# Mutating a nanobody against an Enterobacterales prophage protein

The nanobody in this example covered a largely helical surface on a prophage protein from Enterobacterales. The patch combined a methionine, a leucine and two alanines with several acidic side chains and a pair of histidines, and it included a short loop between helical segments.

Target sequence: MHKQTFEAICHAENARALNLQAIAVLDMWMDTLTNHDEYEANKVAAIHTLIHAALEHIQKATEVRHVA

Starting nanobody sequence: EVQLVESGGGVVQPGRSLRLSCAASGFVFKYYNMHWVRQAPGKGLEWIGNIDFEGDTDYNPSLKSLVTISRDDSTNTLYLQMNSLRAEDTAIYYCARGGPLYRSSTDPGSFSSWGKGTLVTVSS

Modelled complex:
Amino acid sequence: MHKQTFEAICHAENARALNLQAIAVLDMWMDTLTNHDEYEANKVAAIHTLIHAALEHIQKATEVRHVA
Amino acid sequence: EVQLVESGGGVVQPGRSLRLSCAASGFVFKYYNMHWVRQAPGKGLEWIGNIDFEGDTDYNPSLKSLVTISRDDSTNTLYLQMNSLRAEDTAIYYCARGGPLYRSSTDPGSFSSWGKGTLVTVSS
């Protein structure tokens, strides 16, 4: 494994960890909202969806490298 | 305050159908994955199925042919349709709130809020 490839995988795993922390905060934020807070909830949901999509890309990048 | 209130239970004859409702309040229902769980007398909790925030359902394989879960986000209501009821379907039926959005699990220990349940008795 090239040094650059190892470093790239490490950066991706760190990004995954940070994104998982962000998801945890967004889940707690959503849990503070009631059915009267739809506008704010829509914003939290949009951010959650974007971070989830980023996590899927990170997972694919690290899985491909581990297999190869 | 998160509240989940089940209704529609009662005594029904074997072979009949029953629809249960769960009225939700105190949270943004449309963004939460919702579950039905039952507990027969003297038995443990049995996960029936869920419906995710996008409307996609997943069911316990042993019950899949007998149940349908649906939701109405405009009325904050979760539904369980049960068909061809048998004596073994006698149980307390619970509505439960799972995780928001893409946070999903079928483990009842992970559900954050539960209703008090509604009793369904299937008897001749």

Residues are numbered sequentially along each chain, without an antibody numbering scheme. At the start, the binder's first complementarity-determining region (CDR1) lay against target residues from M30 to A45, while CDR3 reached target I23, D27, D31 and the helical face from A45 to H52. All structures, and all judgments of stronger, weaker or unchanged binding, came from computation rather than measurement.

## K30H

Binder K30, in CDR1, rested against target E38, formed a salt bridge with it and hydrogen-bonded to target N42. The K30H mutant was predicted to bind better, and it became the best design so far.

The histidine lay against E38 and hydrogen-bonded to it, giving up the salt bridge and the bond to N42. These contacts did not readily explain the gain.

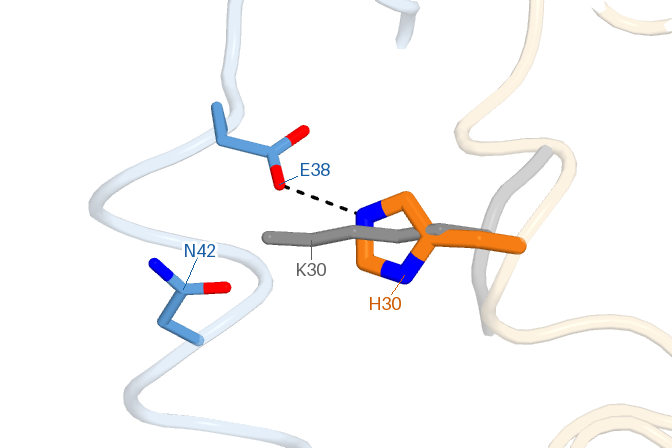
K30H beside target E38 and N42, with the old side chain in gray, the new one in orange and target residues in blue. The close-ups each come from a single predicted structure, whose polar contacts are dashed; the text counts only contacts that most of the models share.

## G26E

In the K30H design, G26 of CDR1 only grazed the target loop of L33, T34 and N35. G26E probably tightened the modelled binding, and it was carried forward.

Binder E26 made a backbone hydrogen bond to target N35, as glycine had in the starting design. Target M30 also gained contact with binder V28 and lost it with binder P100. The benefit may have come from a shift in how the loops sat, since the new charge found no salt-bridge partner on the target.

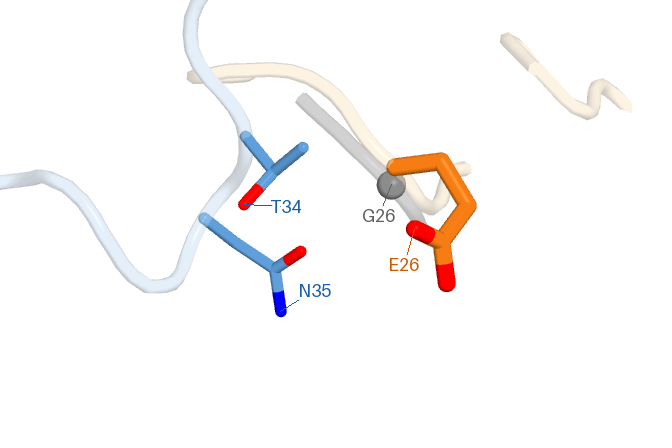
G26E beside target T34 and N35.

## V28N

V28 of CDR1 nestled among target M30, L33, T34 and A41. With V28N, predicted binding worsened sharply relative to the best design so far, and the mutation was dropped.

The mutant could not be placed reliably on the target. Asparagine is close to valine in size, but its amide needs hydrogen-bond partners, which this mostly nonpolar pocket probably could not supply.

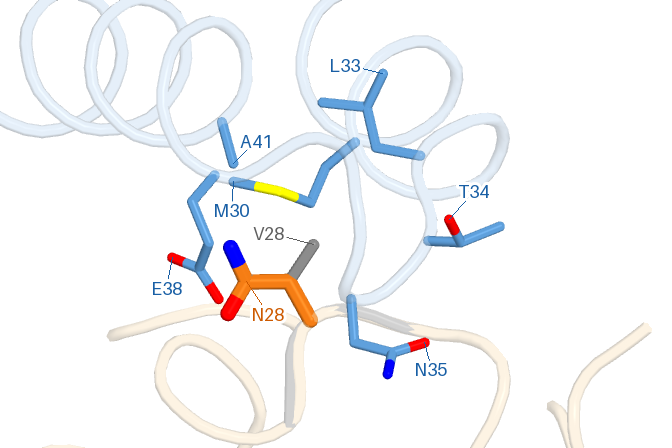
V28N overlaid on the earlier design's pose, with target M30, L33, T34 and A41.

## H30Y

Binder H30, which leaned on target E38, was next changed to tyrosine. Applied to the best design so far, H30Y was computed to be about neutral for binding, and histidine stayed.

The tyrosine made no persistent contact with the target. That this cost so little suggested that touching E38 contributed little to the interface.

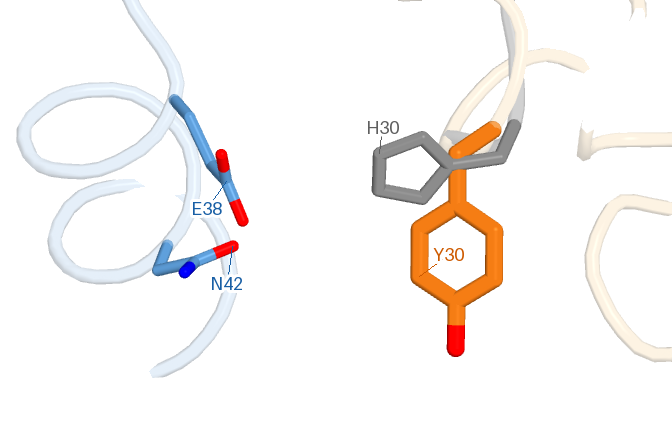
H30Y with target E38 and N42.

## Y31D

Y31 of CDR1 lay across target M30, A41, N42 and A45 and hydrogen-bonded to N42. The predicted effect of Y31D was a much weaker interaction, so tyrosine was kept.

No dependable bound structure emerged. Aspartate removed a broad aromatic surface and would have put a negative charge beside methionine and alanine side chains, and either change could account for the loss.

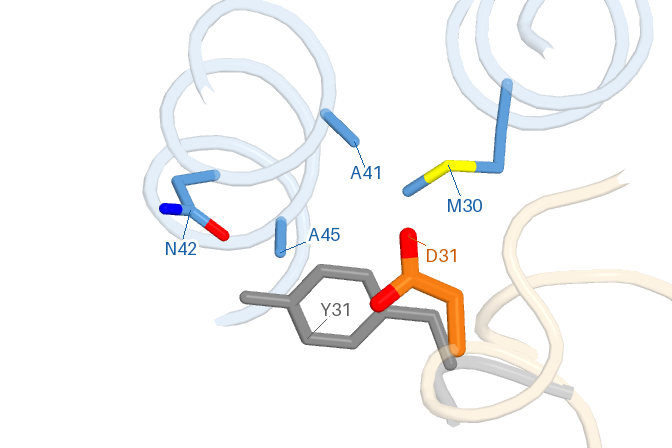
Y31D overlaid on the earlier design's pose, with target M30, A41, N42 and A45.

## Y32R

Y32 of CDR1 touched target M30 and hydrogen-bonded to the backbone of target D31. For the Y32R mutant, modelled binding was worse than for the best design so far, and the mutation was set aside.

Arginine formed a salt bridge with target D31 in place of both tyrosine contacts. Binder R97 had paired with that aspartate from the start, so a second positive charge was perhaps worth less than a ring against the methionine.

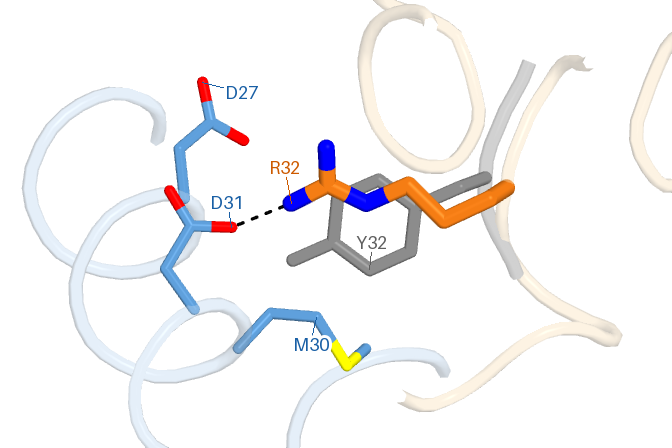
Y32R with target D27, M30 and D31.

## F27D

F27 of CDR1 made only glancing contact with target L33, T34 and N35. F27D was flagged as probably far looser in computed binding than the best design so far, and was discarded.

The mutant had no trustworthy position on the target, and the sparse original contacts did not explain why. A phenylalanine here often tucks into the antibody domain and supports CDR1, a role that a charged side chain would fill poorly.

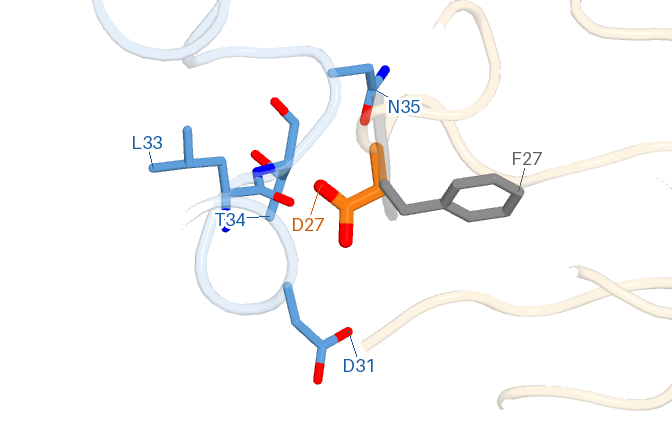
F27D overlaid on the earlier design's pose, with target D31, L33, T34 and N35.

## Y102K

In CDR3, Y102 spanned target H48, T49 and H52 along one face of a helix. Predicted binding with Y102K fell steeply, and the mutation was not retained.

Lysine touched only H52, and the backbone hydrogen bond from binder E26 to target N35 disappeared. A narrow, flexible side chain apparently could not cover the helix as the flat ring had.

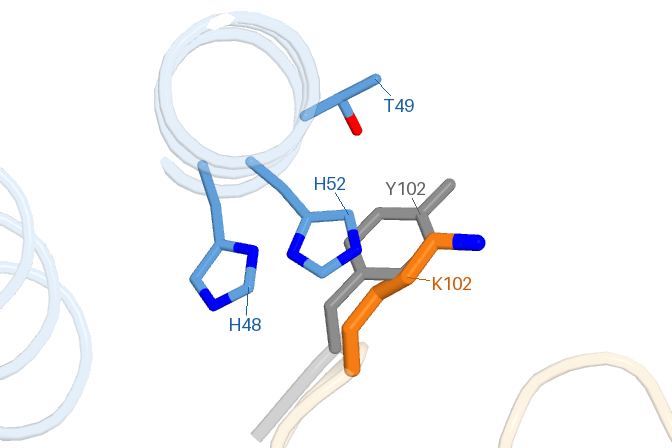
Y102K with target H48, T49 and H52.

## F27N

Binder F27, at the fringe of target L33, T34 and N35, was also changed to asparagine. Introduced into the best design so far, F27N strongly disfavored modelled binding and was rejected.

The bound arrangement was again uncertain. Because asparagine is neutral, charge alone could not explain the losses at this position. Removal of a hydrophobic side chain was the likelier common cause.

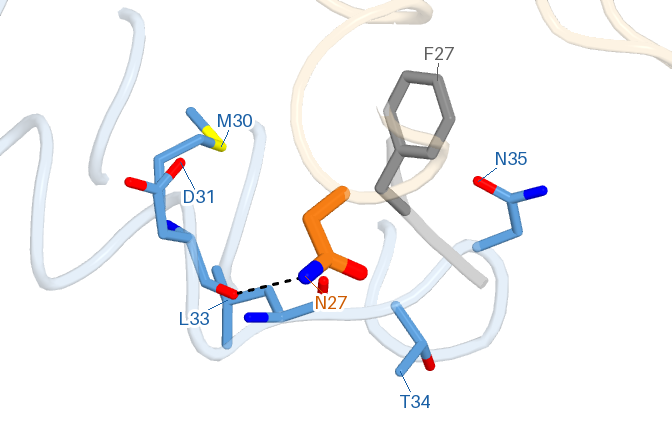
F27N with target M30, D31, L33, T34 and N35.

## F27I

F27I put a branched aliphatic side chain where the binder's phenylalanine brushed target L33, T34 and N35. The mutation left the predicted interaction essentially unchanged, and phenylalanine remained.

The isoleucine backbone hydrogen-bonded to the backbone of target N35. Taken with the two polar replacements, this implied that the position needed hydrophobic bulk, possibly to shape CDR1, but did not need an aromatic ring.

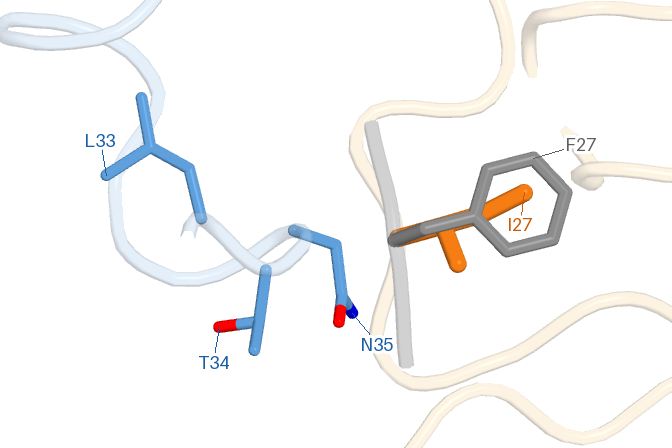
F27I with target L33, T34 and N35.

## V28W

Binder V28, seated against target M30, L33, T34 and A41, was enlarged to tryptophan. The V28W mutant was expected to bind far worse than the best design so far, and valine was kept.

No convincing complex was obtained. Tryptophan was probably too large for the pocket, just as asparagine had seemed too polar, so both size and chemistry appeared to matter here.

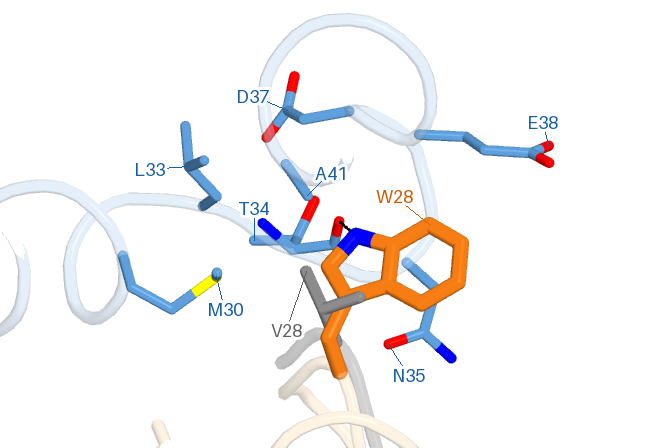
V28W among target residues including M30, L33, T34 and A41.

## Y102S

Y102S kept a hydroxyl but removed the binder ring that covered target H48, T49 and H52. The prediction marked it as probably much looser than the best design so far, and it went no further.

The mutant's placement was unresolved. Serine was presumably too short to reach across the three residues, and its hydroxyl no substitute for the ring.

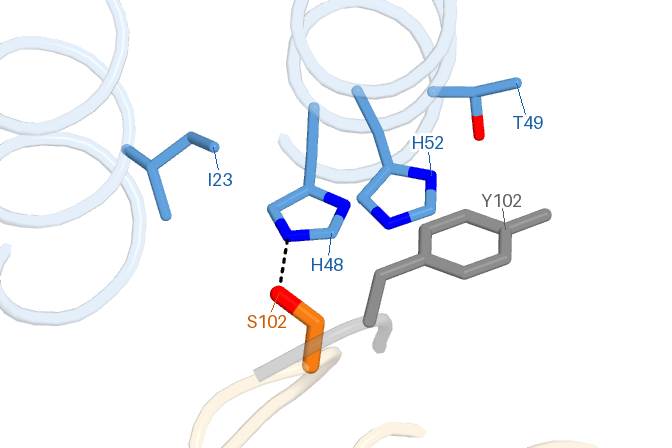
Y102S with target I23, H48, T49 and H52.

## R103S

R103 of CDR3 lay against target D27 and formed a salt bridge with it. Predicted binding with R103S improved greatly, and this mutant became the best design so far.

Serine hydrogen-bonded to both target D27 and H48. Binder P100 regained contact with target M30, although binder E26 lost its backbone bond to target N35. The small side chain may have let CDR3 settle closer to the helices. An exposed salt bridge can be worth less than it appears, because forming it sheds water and immobilizes a long side chain.

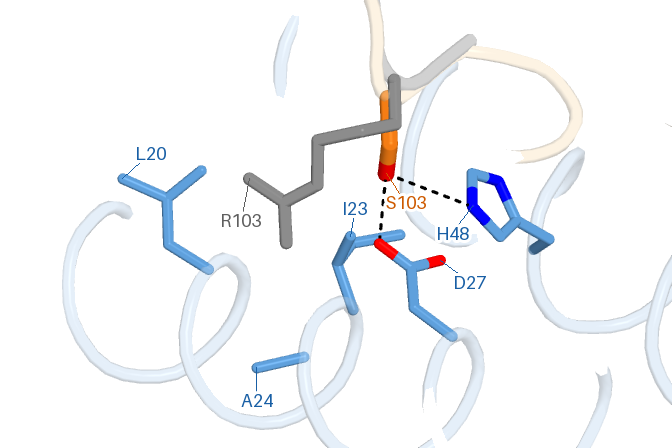
R103S with target L20, I23, A24, D27 and H48.

## Y102I

With S103 in place, binder Y102 still covered target H48, T49 and H52. Applied to this design, Y102I was computed to disfavor binding heavily, and it was dropped.

Isoleucine reached only H52, and the neighboring S103 lost both hydrogen bonds to the target. Hydrophobicity alone thus seemed insufficient, and the ring may also have helped to position the serine.

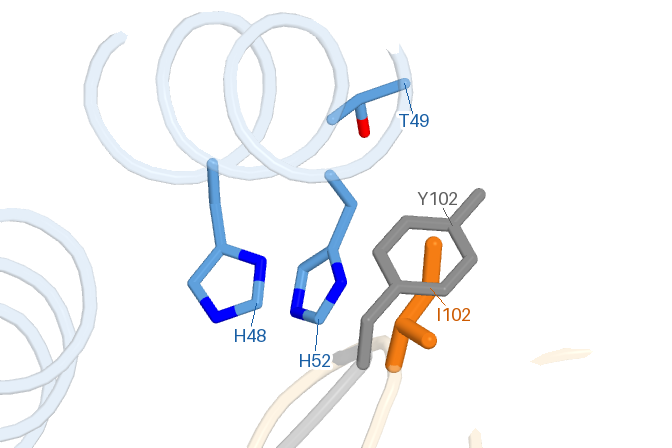
Y102I with target H48, T49 and H52.

## Y102T

Y102T exchanged the same binder tyrosine, lying over target H48, T49 and H52, for a small, branched, polar residue. Its main predicted consequence was a greatly weakened interaction, and tyrosine stayed.

Threonine touched and hydrogen-bonded to H52, while binder H30 regained contact with target E38. Like lysine and isoleucine, however, it missed H48 and T49, which suggested that spanning all three residues mattered most.

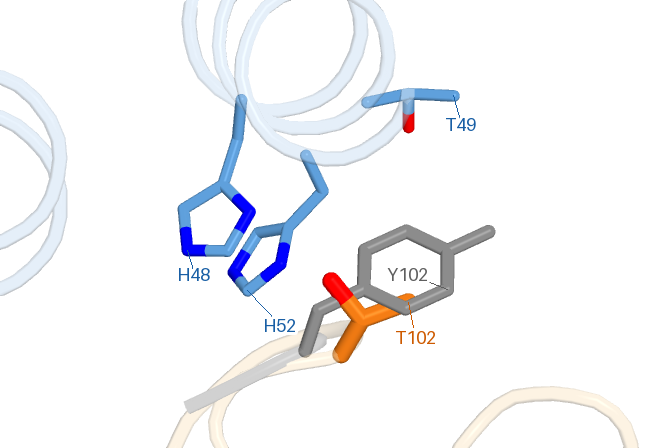
Y102T with target H48, T49 and H52.

## P100Y

P100 of CDR3 sat against target D27 and M30. For the P100Y mutant, modelled binding was far worse than for the best design so far, and proline was retained.

Tyrosine touched target L26, D27, M30, V44 and H48, hydrogen-bonding to H48 and the L26 backbone, and binder H30 picked up target E38. Yet binder V28 lost target M30 and T34, and binder Y32 lost its bond to the target D31 backbone. The large ring probably won its local contacts by displacing CDR1, and losing proline's rigidity may have added to the cost.

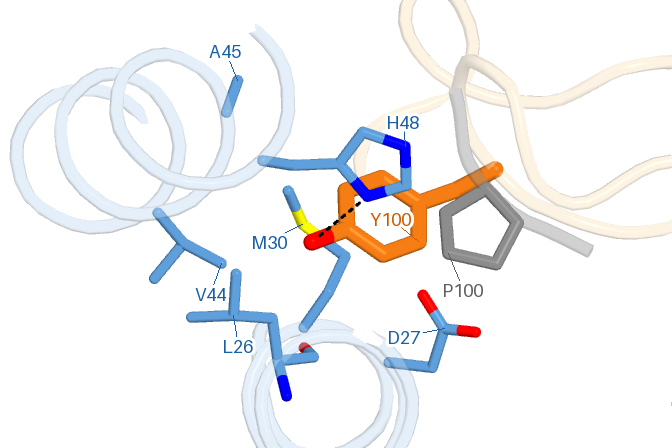
P100Y with target L26, D27, M30, V44, A45 and H48.

## G26E, K30H and R103S together

The best design overall carried G26E, K30H and R103S. It was predicted to bind far better than the starting nanobody, and its interface was modelled with confidence.

Final nanobody sequence: EVQLVESGGGVVQPGRSLRLSCAASEFVFHYYNMHWVRQAPGKGLEWIGNIDFEGDTDYNPSLKSLVTISRDDSTNTLYLQMNSLRAEDTAIYYCARGGPLYSSSTDPGSFSSWGKGTLVTVSS

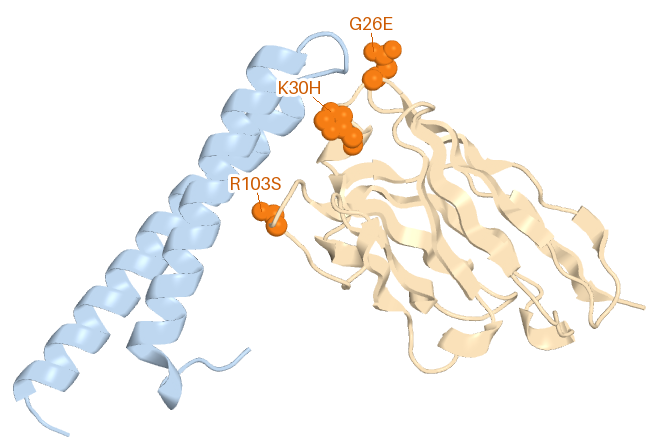
The final complex, with the target in pale blue, the binder in pale orange and the G26E, K30H and R103S side chains as orange spheres.

## What this target wants from a binder

In CDR1, the predictions favored a compact nonpolar residue, V28, against target M30, L33, T34 and A41, with binder Y31 and Y32 adding aromatic contact around M30 and a hydrogen bond each. Binder position 27 accepted either phenylalanine or isoleucine. E26 and H30 were favored too, although neither held a steady target contact in the final design.

In CDR3, the modelled interface rested on R97 paired with target D31, P100 against D27 and M30, L101 against A45 and H48, and Y102 across H48, T49 and H52. R97 and L101 were never varied. At binder position 103, a small serine bridging target D27 and H48 was much preferred to arginine.

The predictions argued against polar residues at binder positions 27 and 28, large rings at 28 and 100, and the nonaromatic replacements tried for tyrosines 31, 32 and 102. They favored a close fit of both loops together over an extra salt bridge or more contacts at a single position.